Client: The target is a TM2 domain-containing protein from Parabacteroides: MEADKVDKFLLANESKFPEYEIPIHRLLNFTPEQELILETTRFKRPGMILLVSIFFGTLGIDRFLTGDIVKGIIKLLTGGGLGIWWLADWFMITGVAKRKNMEKLNQIINI

The starting minibinder is: PPSEEELEERLKRRIEERKREIIENPEPIIFLFKRMAIILYSAIFFYFLYLKYPSPAIPILSFIFHLIVFLAAA

The two are predicted to dock like this:
């Protein structure tokens, strides 16, 4: 992948990943197939998921958006852990979203 | 074309600039805390309302209210 495209990708998406965990050297070595998949991949938006967690976190919708369906169901059935899990997720859910994005990027890297 | 080291330096600079902007302009963080407070107070209100008037309508009204506030914030 060309260095200018890597810079554009980082400019647009770096806030969606954990700090300093994006492997720039691997991005520079992407094949055309990996580049195409990367360009068509939508990463989760941690800021939007945080907003959902604030308003609807007791329903587990924030966990559904991060792909944690089982945790989302448990959160719904417990009423957000009587509010405790809901409040804790206000501070944790962005990190969960960023790790899920990193996992998706790693799947592209390992093709 | 920028090298790998140049790309890493640009990334570090953008991260540090964003952190500096948050310190200098905390308005988005204040907005977030105001929304957290509104939602927490609203949740307490509907909880006590349900205790006084145990009706299935109370959870439905709470969901509708929070949906409206969410759409207004988005």
């Amino acid at each position: 992948m060309e260095a200018d495209k890597v810079d554009k990708f980082l400019l647009a998406n770096e806030s969606k990943f954990p700090e300093y965990e994006i492997p720039i050297h691997r991005l520079l070595n992407f094949t055309p197939e990996q580049e195409l998949i990367l360009e068509t991949t939508r990463f989760k938006r941690p800021g939007m998921i945080l907003l959902v967690s604030i308003f609807f976190g007791t329903l587990g919708i924030d966990r559904f958006l991060t792909g944690d369906i089982v945790k989302g169901i448990i959160k719904l059935l417990t009423g957000g852990g009587l509010g405790i899990w809901w409040l804790a997720d206000w501070f944790m859910i962005t990190g969960v979203a960023k790790r899920k994005n990193m996992e998706k990027l790693n799947q592209i890297i390992n093709i | 074309p920028p090298s790998e080291e140049e790309l890493e330096e640009r990334l570090k600079r953008r991260i540090e600039e964003r952190k500096r902007e948050i310190i200098e302009n905390p308005e988005p963080i204040i907005f977030l805390f105001k929304r957290m407070a509104i939602i927490l107070y609203s949740a307490i209100f509907f909880y006590f309302l349900y205790l006084k008037y145990p009706s299935p309508a109370i959870p439905i009204l709470s969901f509708i209210f929070h949906l409206i506030v969410f759409l207004a914030a988005a």

Consultant: Every structure and outcome here is a prediction, and none comes from a binding measurement.

Client: The first mutant swaps L to I at position 7, in the binder's first helix. What happens?

Consultant: The starting design has no reliable placement on the target, so L7's partners are unknown. The mutant is expected to be a weaker binder. Its placement is also uncertain, leaving no contacts to explain why. The start remains the reference, meaning the best design so far.

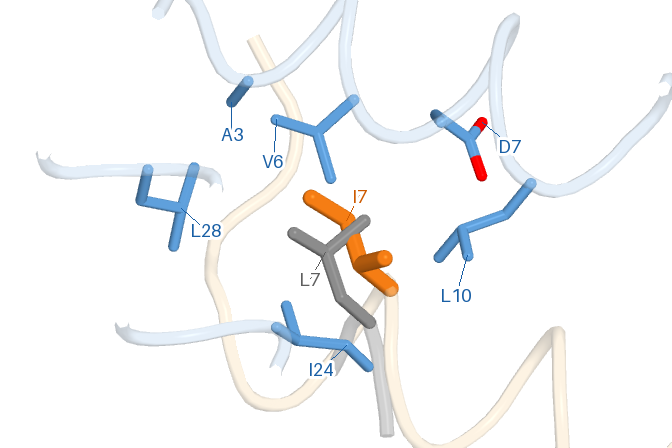
L to I at position 7, with the old side chain gray, the new one orange and target residues, including A3, D7 and I24, blue. Only one of the repeated predictions is pictured each time, with dashes for its possible hydrogen bonds; some don't hold up in repeat predictions, and the text doesn't count them.

Client: What about L to Y at position 11, on the same helix, where the leucine's partners are also unknown?

Consultant: This one is expected to be a stronger binder and becomes the reference. The binder now takes a definite position, with Y11 against target L10, E14, Y20, I22 and I24, and hydrogen bonded to the backbone of target Y20, E21 and I22. The ring probably fills a niche while its hydroxyl fastens the target's loop.

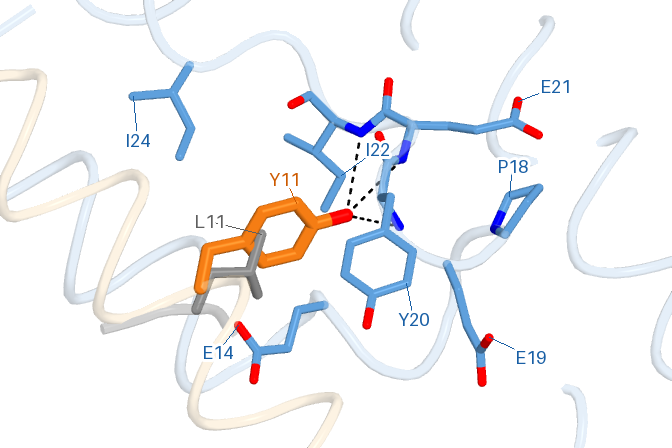
L to Y at position 11, with target E14, Y20, E21, I22 and I24.

Client: In the binder's third helix, F70 lies against target L51, V52, F55 and F56. How does F to L at position 70 fare?

Consultant: A weaker binder is expected, so F70 stays. The complex no longer has a dependable arrangement. Leucine is still hydrophobic, but may be too small to span this patch.

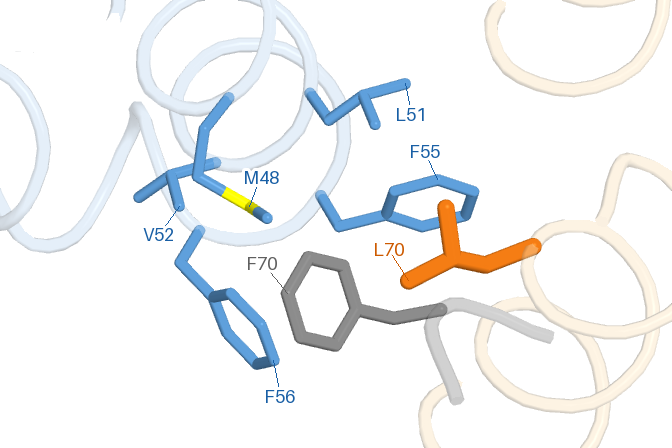
F to L at position 70, with target L51, V52, F55 and F56.

Client: M36, in the binder's second helix, touches target I54 and W90. What comes of M to K at position 36?

Consultant: The mutant is expected to be a much weaker binder. It cannot be placed with confidence, plausibly because lysine brings a charge against nonpolar side chains that cannot compensate for its loss of surrounding water.

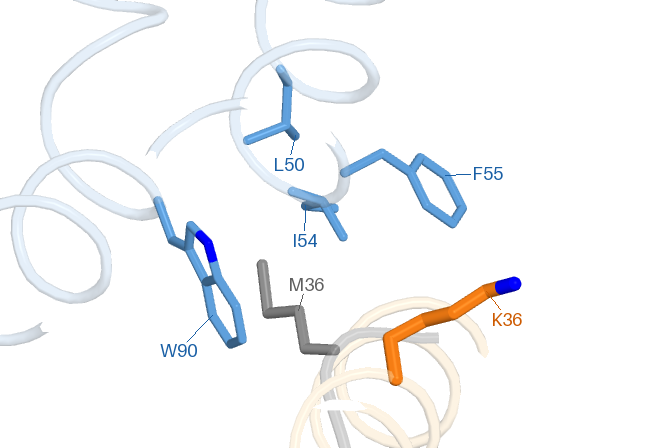
M to K at position 36, with target L50, I54, F55 and W90.

Client: At the binder's tip, the loop residue P1 grazes target D4. And P to E at position 1?

Consultant: Predicted binding is about the same, and the reference keeps proline. E1 touches target A3 and hydrogen bonds to its backbone, but also sits near the like charge of target D4. The effects may cancel.

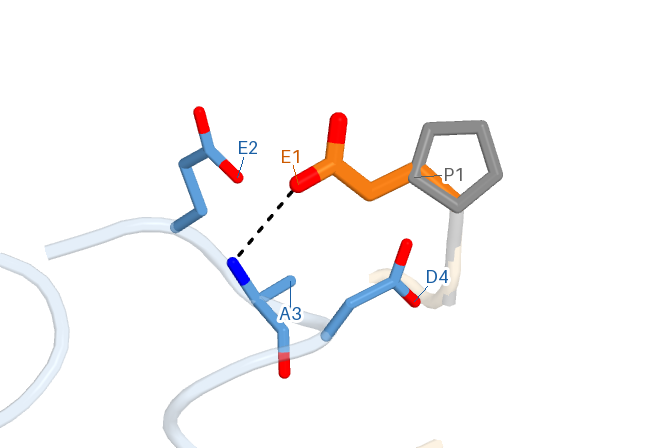
P to E at position 1, with target E2, A3 and D4.

Client: Binder Y11 lies among target L10, E14, Y20, I22 and I24 and bonds to the loop backbone. What does Y to M at position 11 do?

Consultant: It is expected to give a weaker binder. M11 reaches only target E14 and Y20, without the hydrogen bonds. Binder E4 gains target I24, but binder F63 loses target F56 and binder F70 loses target V52. A poorer anchor here may loosen distant parts of the interface.

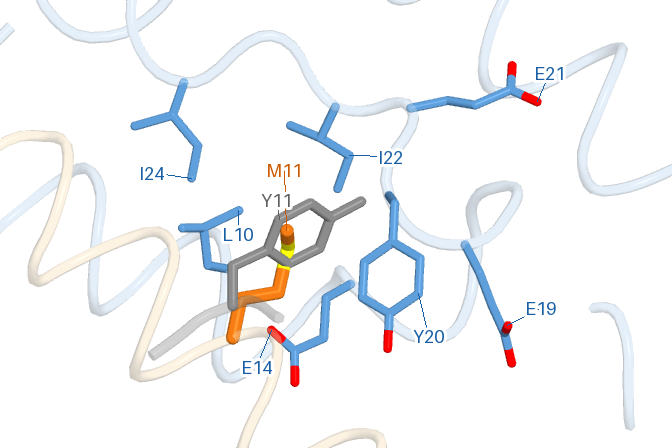
Y to M at position 11, with target L10, E14, Y20, I22 and I24.

Client: In the current reference, L7 contacts target A3, V6, D7, I24 and L28. How does L to I at position 7 behave alongside binder Y11?

Consultant: Expected binding hardly moves, and L7 is retained. I7 keeps only target A3 and I24, while binder E4 gains a hydrogen bond to target H25. The same swap ranks lower in the starting design, so perhaps the tyrosine anchor makes this position more forgiving.

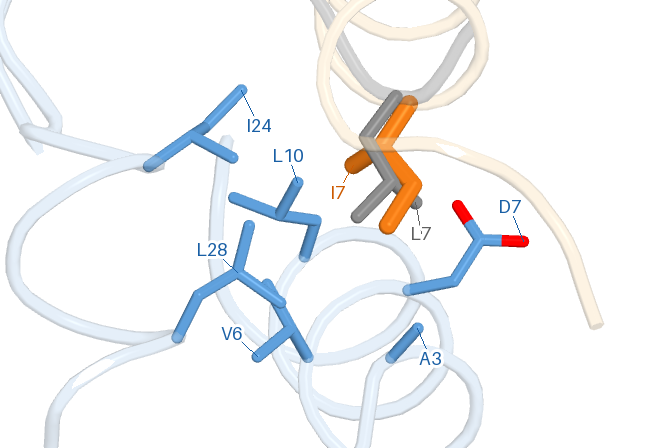
L to I at position 7, with target A3, V6, D7, I24 and L28.

Client: Back at binder F70, on the target's patch of L51, V52, F55 and F56, what about F to R at position 70?

Consultant: That is expected to be a far weaker binder. No trustworthy arrangement emerges. Arginine probably costs the aromatic packing while also pushing a charge onto a greasy surface.

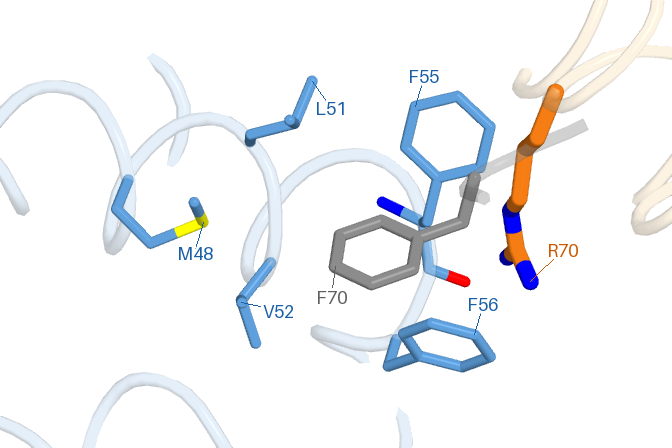
F to R at position 70, laid onto the earlier design's pose, with target L51, V52, F55 and F56.

Client: Next is L to V at position 7, replacing the leucine that meets target A3, V6, D7, I24 and L28. What is the outcome?

Consultant: It is predicted to bind about as well as the reference, which stands. V7 touches just target D7 and I24, suggesting that leucine's full reach is dispensable.

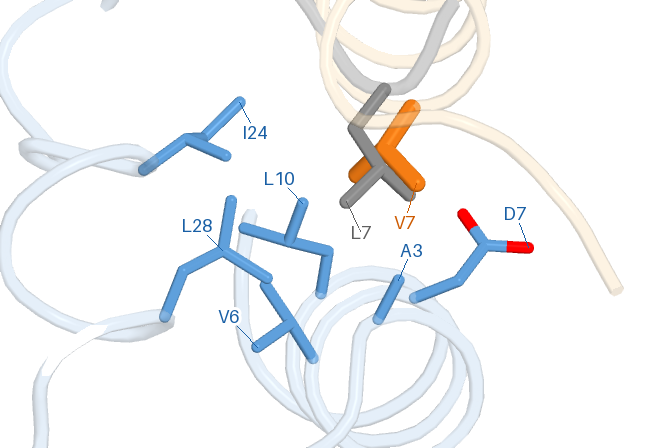
L to V at position 7, with target A3, V6, D7, I24 and L28.

Client: And L to R at position 7, among those same target neighbors?

Consultant: Here a much weaker binder is expected, and its position on the target becomes uncertain. Although target D7 offers an opposite charge, the site is mostly nonpolar. It seems to accept a smaller hydrophobic residue far more readily than a long, charged one.

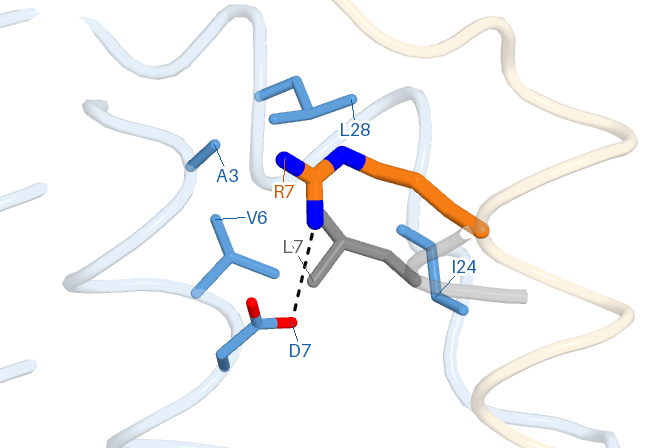
L to R at position 7, with target A3, V6, D7, I24 and L28.

Client: What about Y to T at position 11, where the tyrosine bonds to the backbone of target Y20, E21 and I22?

Consultant: This mutant is expected to be a far weaker binder. It has no convincing placement. Threonine has a hydroxyl too, but is presumably too short to deliver it to the loop or fill the ring's space.

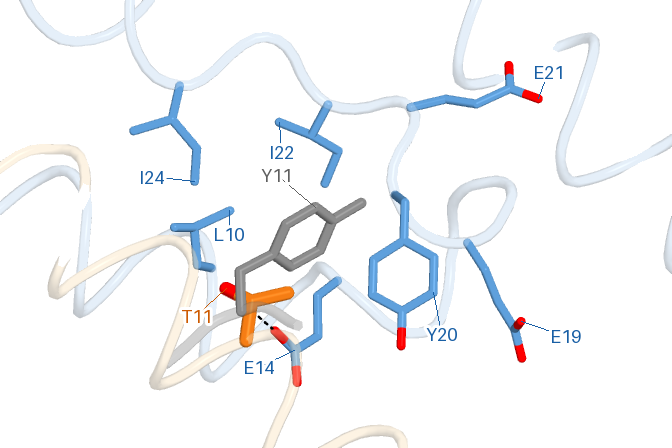
Y to T at position 11, with target E14, Y20, E21 and I22.

Client: F33, in the binder's second helix, just brushes target F91. What follows from F to A at position 33?

Consultant: The expectation is a weaker binder. A33 makes no lasting target contact, binder F63 and L67 lose target F56, and binder F70 loses target V52. The ring may act indirectly, helping to position the third helix.

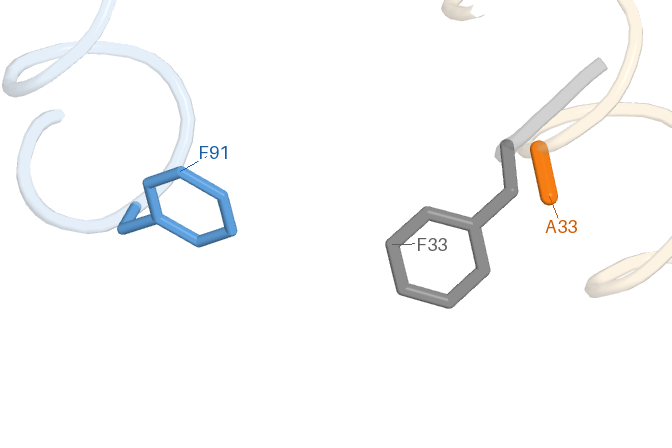
F to A at position 33, with target F91.

Client: K19, in the binder's first helix, forms a salt bridge with target E19. How about K to Y at position 19?

Consultant: It is expected to be a weaker binder, so lysine stays. Y19 rests against target E19 and hydrogen bonds to it, but the salt bridge goes, as does the hydrogen bond from binder E16 to target Y20. Whether those losses cause the drop is unclear.

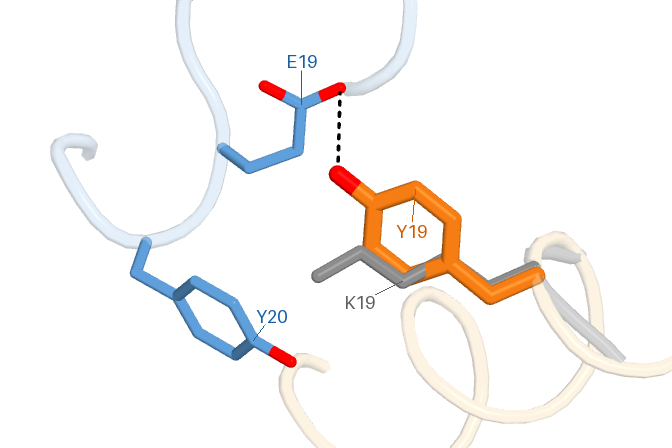
K to Y at position 19, with target E19 and Y20.

Client: A43, in the binder's second helix, touches target W86. What does A to H at position 43 do?

Consultant: The mutant is expected to be a much stronger binder, and it becomes the reference, carrying Y11 and H43. Histidine contacts target F55 and W86 and hydrogen bonds to the F55 backbone. Binder L40 replaces binder I39 against target W86, and binder H66 gains target F55 and F56. The ring likely fills room that alanine leaves empty while satisfying a polar backbone group amid aromatic side chains.

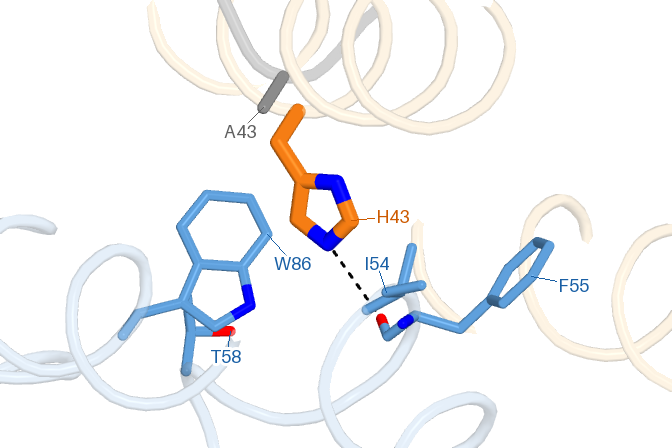
A to H at position 43, with target I54, F55, T58 and W86.

Client: Early in the binder's first helix, E4 leans on target H25 and L28. And E to D at position 4?

Consultant: No real change in binding is expected, and E4 is kept. The shorter aspartate reaches only target L28, so the contact with target H25 appears to contribute little.

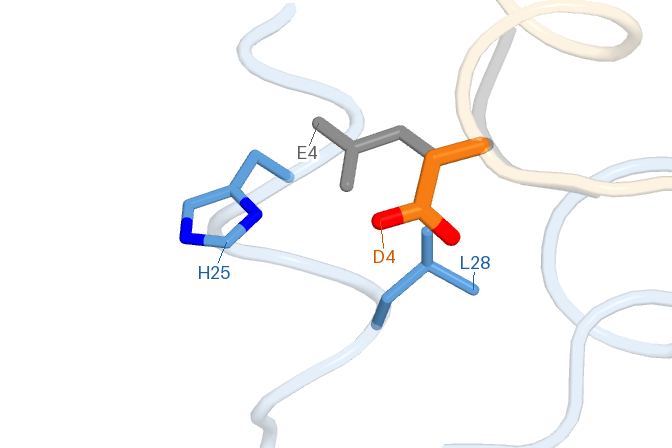
E to D at position 4, with target H25 and L28.

Client: Binder K19 still pairs with target E19. What happens with K to F at position 19?

Consultant: Predicted binding stays level, and the swap is not carried forward. F19 lies against target E19, while the salt bridge and the bond from binder E16 to target Y20 disappear. Tyrosine loses these too, so they cannot alone explain its result. The difference could lie in its hydroxyl or in the reference, which now has H43.

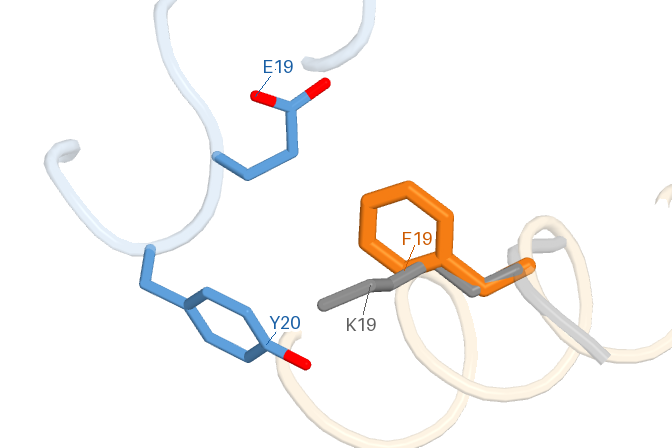
K to F at position 19, with target E19 and Y20.

Client: V69, in the binder's third helix, contacts target F55. How does V to S at position 69 compare?

Consultant: It is expected to be neither a stronger nor a weaker binder, so valine remains. Serine still touches target F55, which gains binder R35 and A73 as neighbors and loses binder H66. The surrounding packing seems able to adjust.

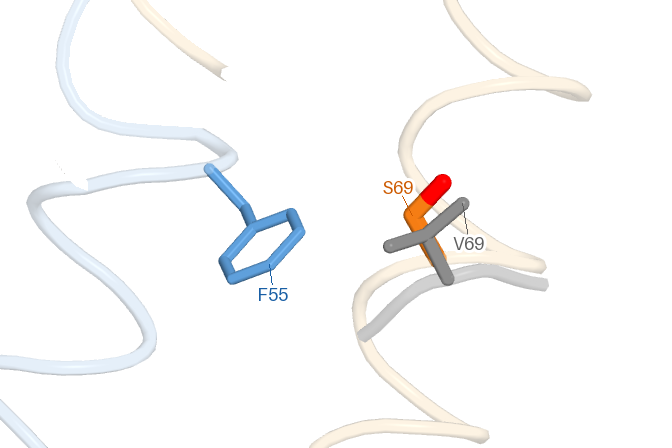
V to S at position 69, with target F55.

Client: In the reference, R35 on the second helix has no consistent target partner. What about R to T at position 35?

Consultant: A stronger binder is expected, and T35 joins Y11 and H43 in the reference. Threonine only skims target F55, but binder L32 now meets target L50. Removing a long, charged side chain may let the helix settle against this hydrophobic surface.

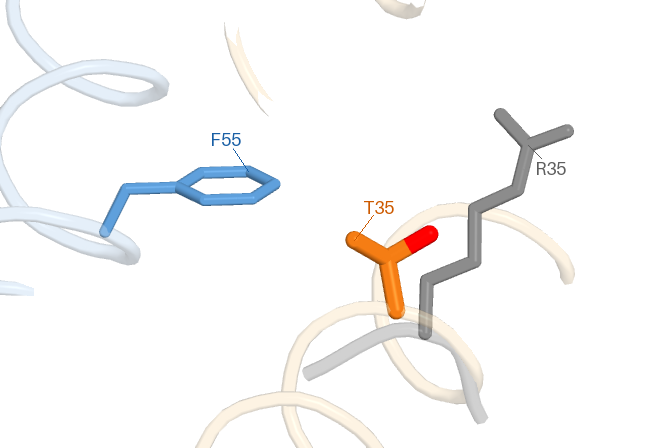
R to T at position 35, with target F55.

Client: R14, in the binder's first helix, forms salt bridges with target D7 and E14 and rests against target L11 and E14. What comes of R to P at position 14?

Consultant: That mutant is expected to be a weaker binder, so R14 stays. Proline loses the salt bridges and scarcely reaches target E14. Binder R18 also loses its packing against target E14, as does binder H66 against target F55. Both the missing charge and proline's tendency to distort helices could contribute.

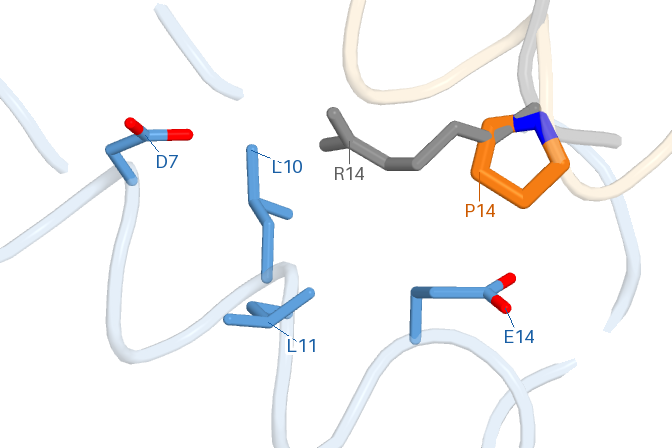
R to P at position 14, with target D7, L10, L11 and E14.

Client: Which design ranks highest overall?

Consultant: The one combining L to Y at position 11, A to H at position 43 and R to T at position 35. It is expected to be a much stronger binder than the start, and its interface is predicted with confidence.

Its sequence is: PPSEEELEERYKRRIEERKREIIENPEPIIFLFKTMAIILYSHIFFYFLYLKYPSPAIPILSFIFHLIVFLAAA

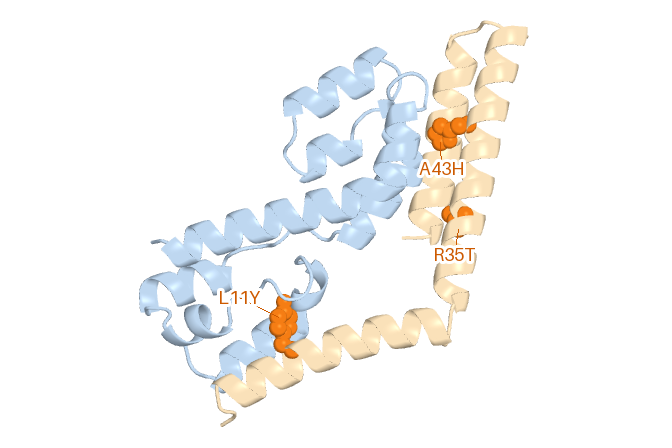
The whole final complex, with the target pale blue, the binder pale orange and the side chains that differ from the start as orange spheres.

Client: What does this target want from a binder?

Consultant: The predictions favor engaging two regions. Near the target's N terminus, they favor tyrosine at binder position 11, for its packing and backbone hydrogen bonds. With that in place, position 7 accepts leucine, isoleucine or valine. Binder R10, R14, R18 and K19 complement the acidic target residues D7, E14 and E19, although K19's salt bridge can be dispensable.

On the hydrophobic surface around target I54, F55, F56, W86 and W90, they favor nonpolar methionine at binder position 36, aromatic phenylalanine at 70, and histidine at 43 to pack and bond to the backbone. Nearby, they prefer small, uncharged threonine to arginine at 35, and retain phenylalanine at 33 despite its faint contact.

They argue against positive charge at binder positions 7, 36 and 70, smaller replacements for the rings at 11, 33 and 70, and proline at 14.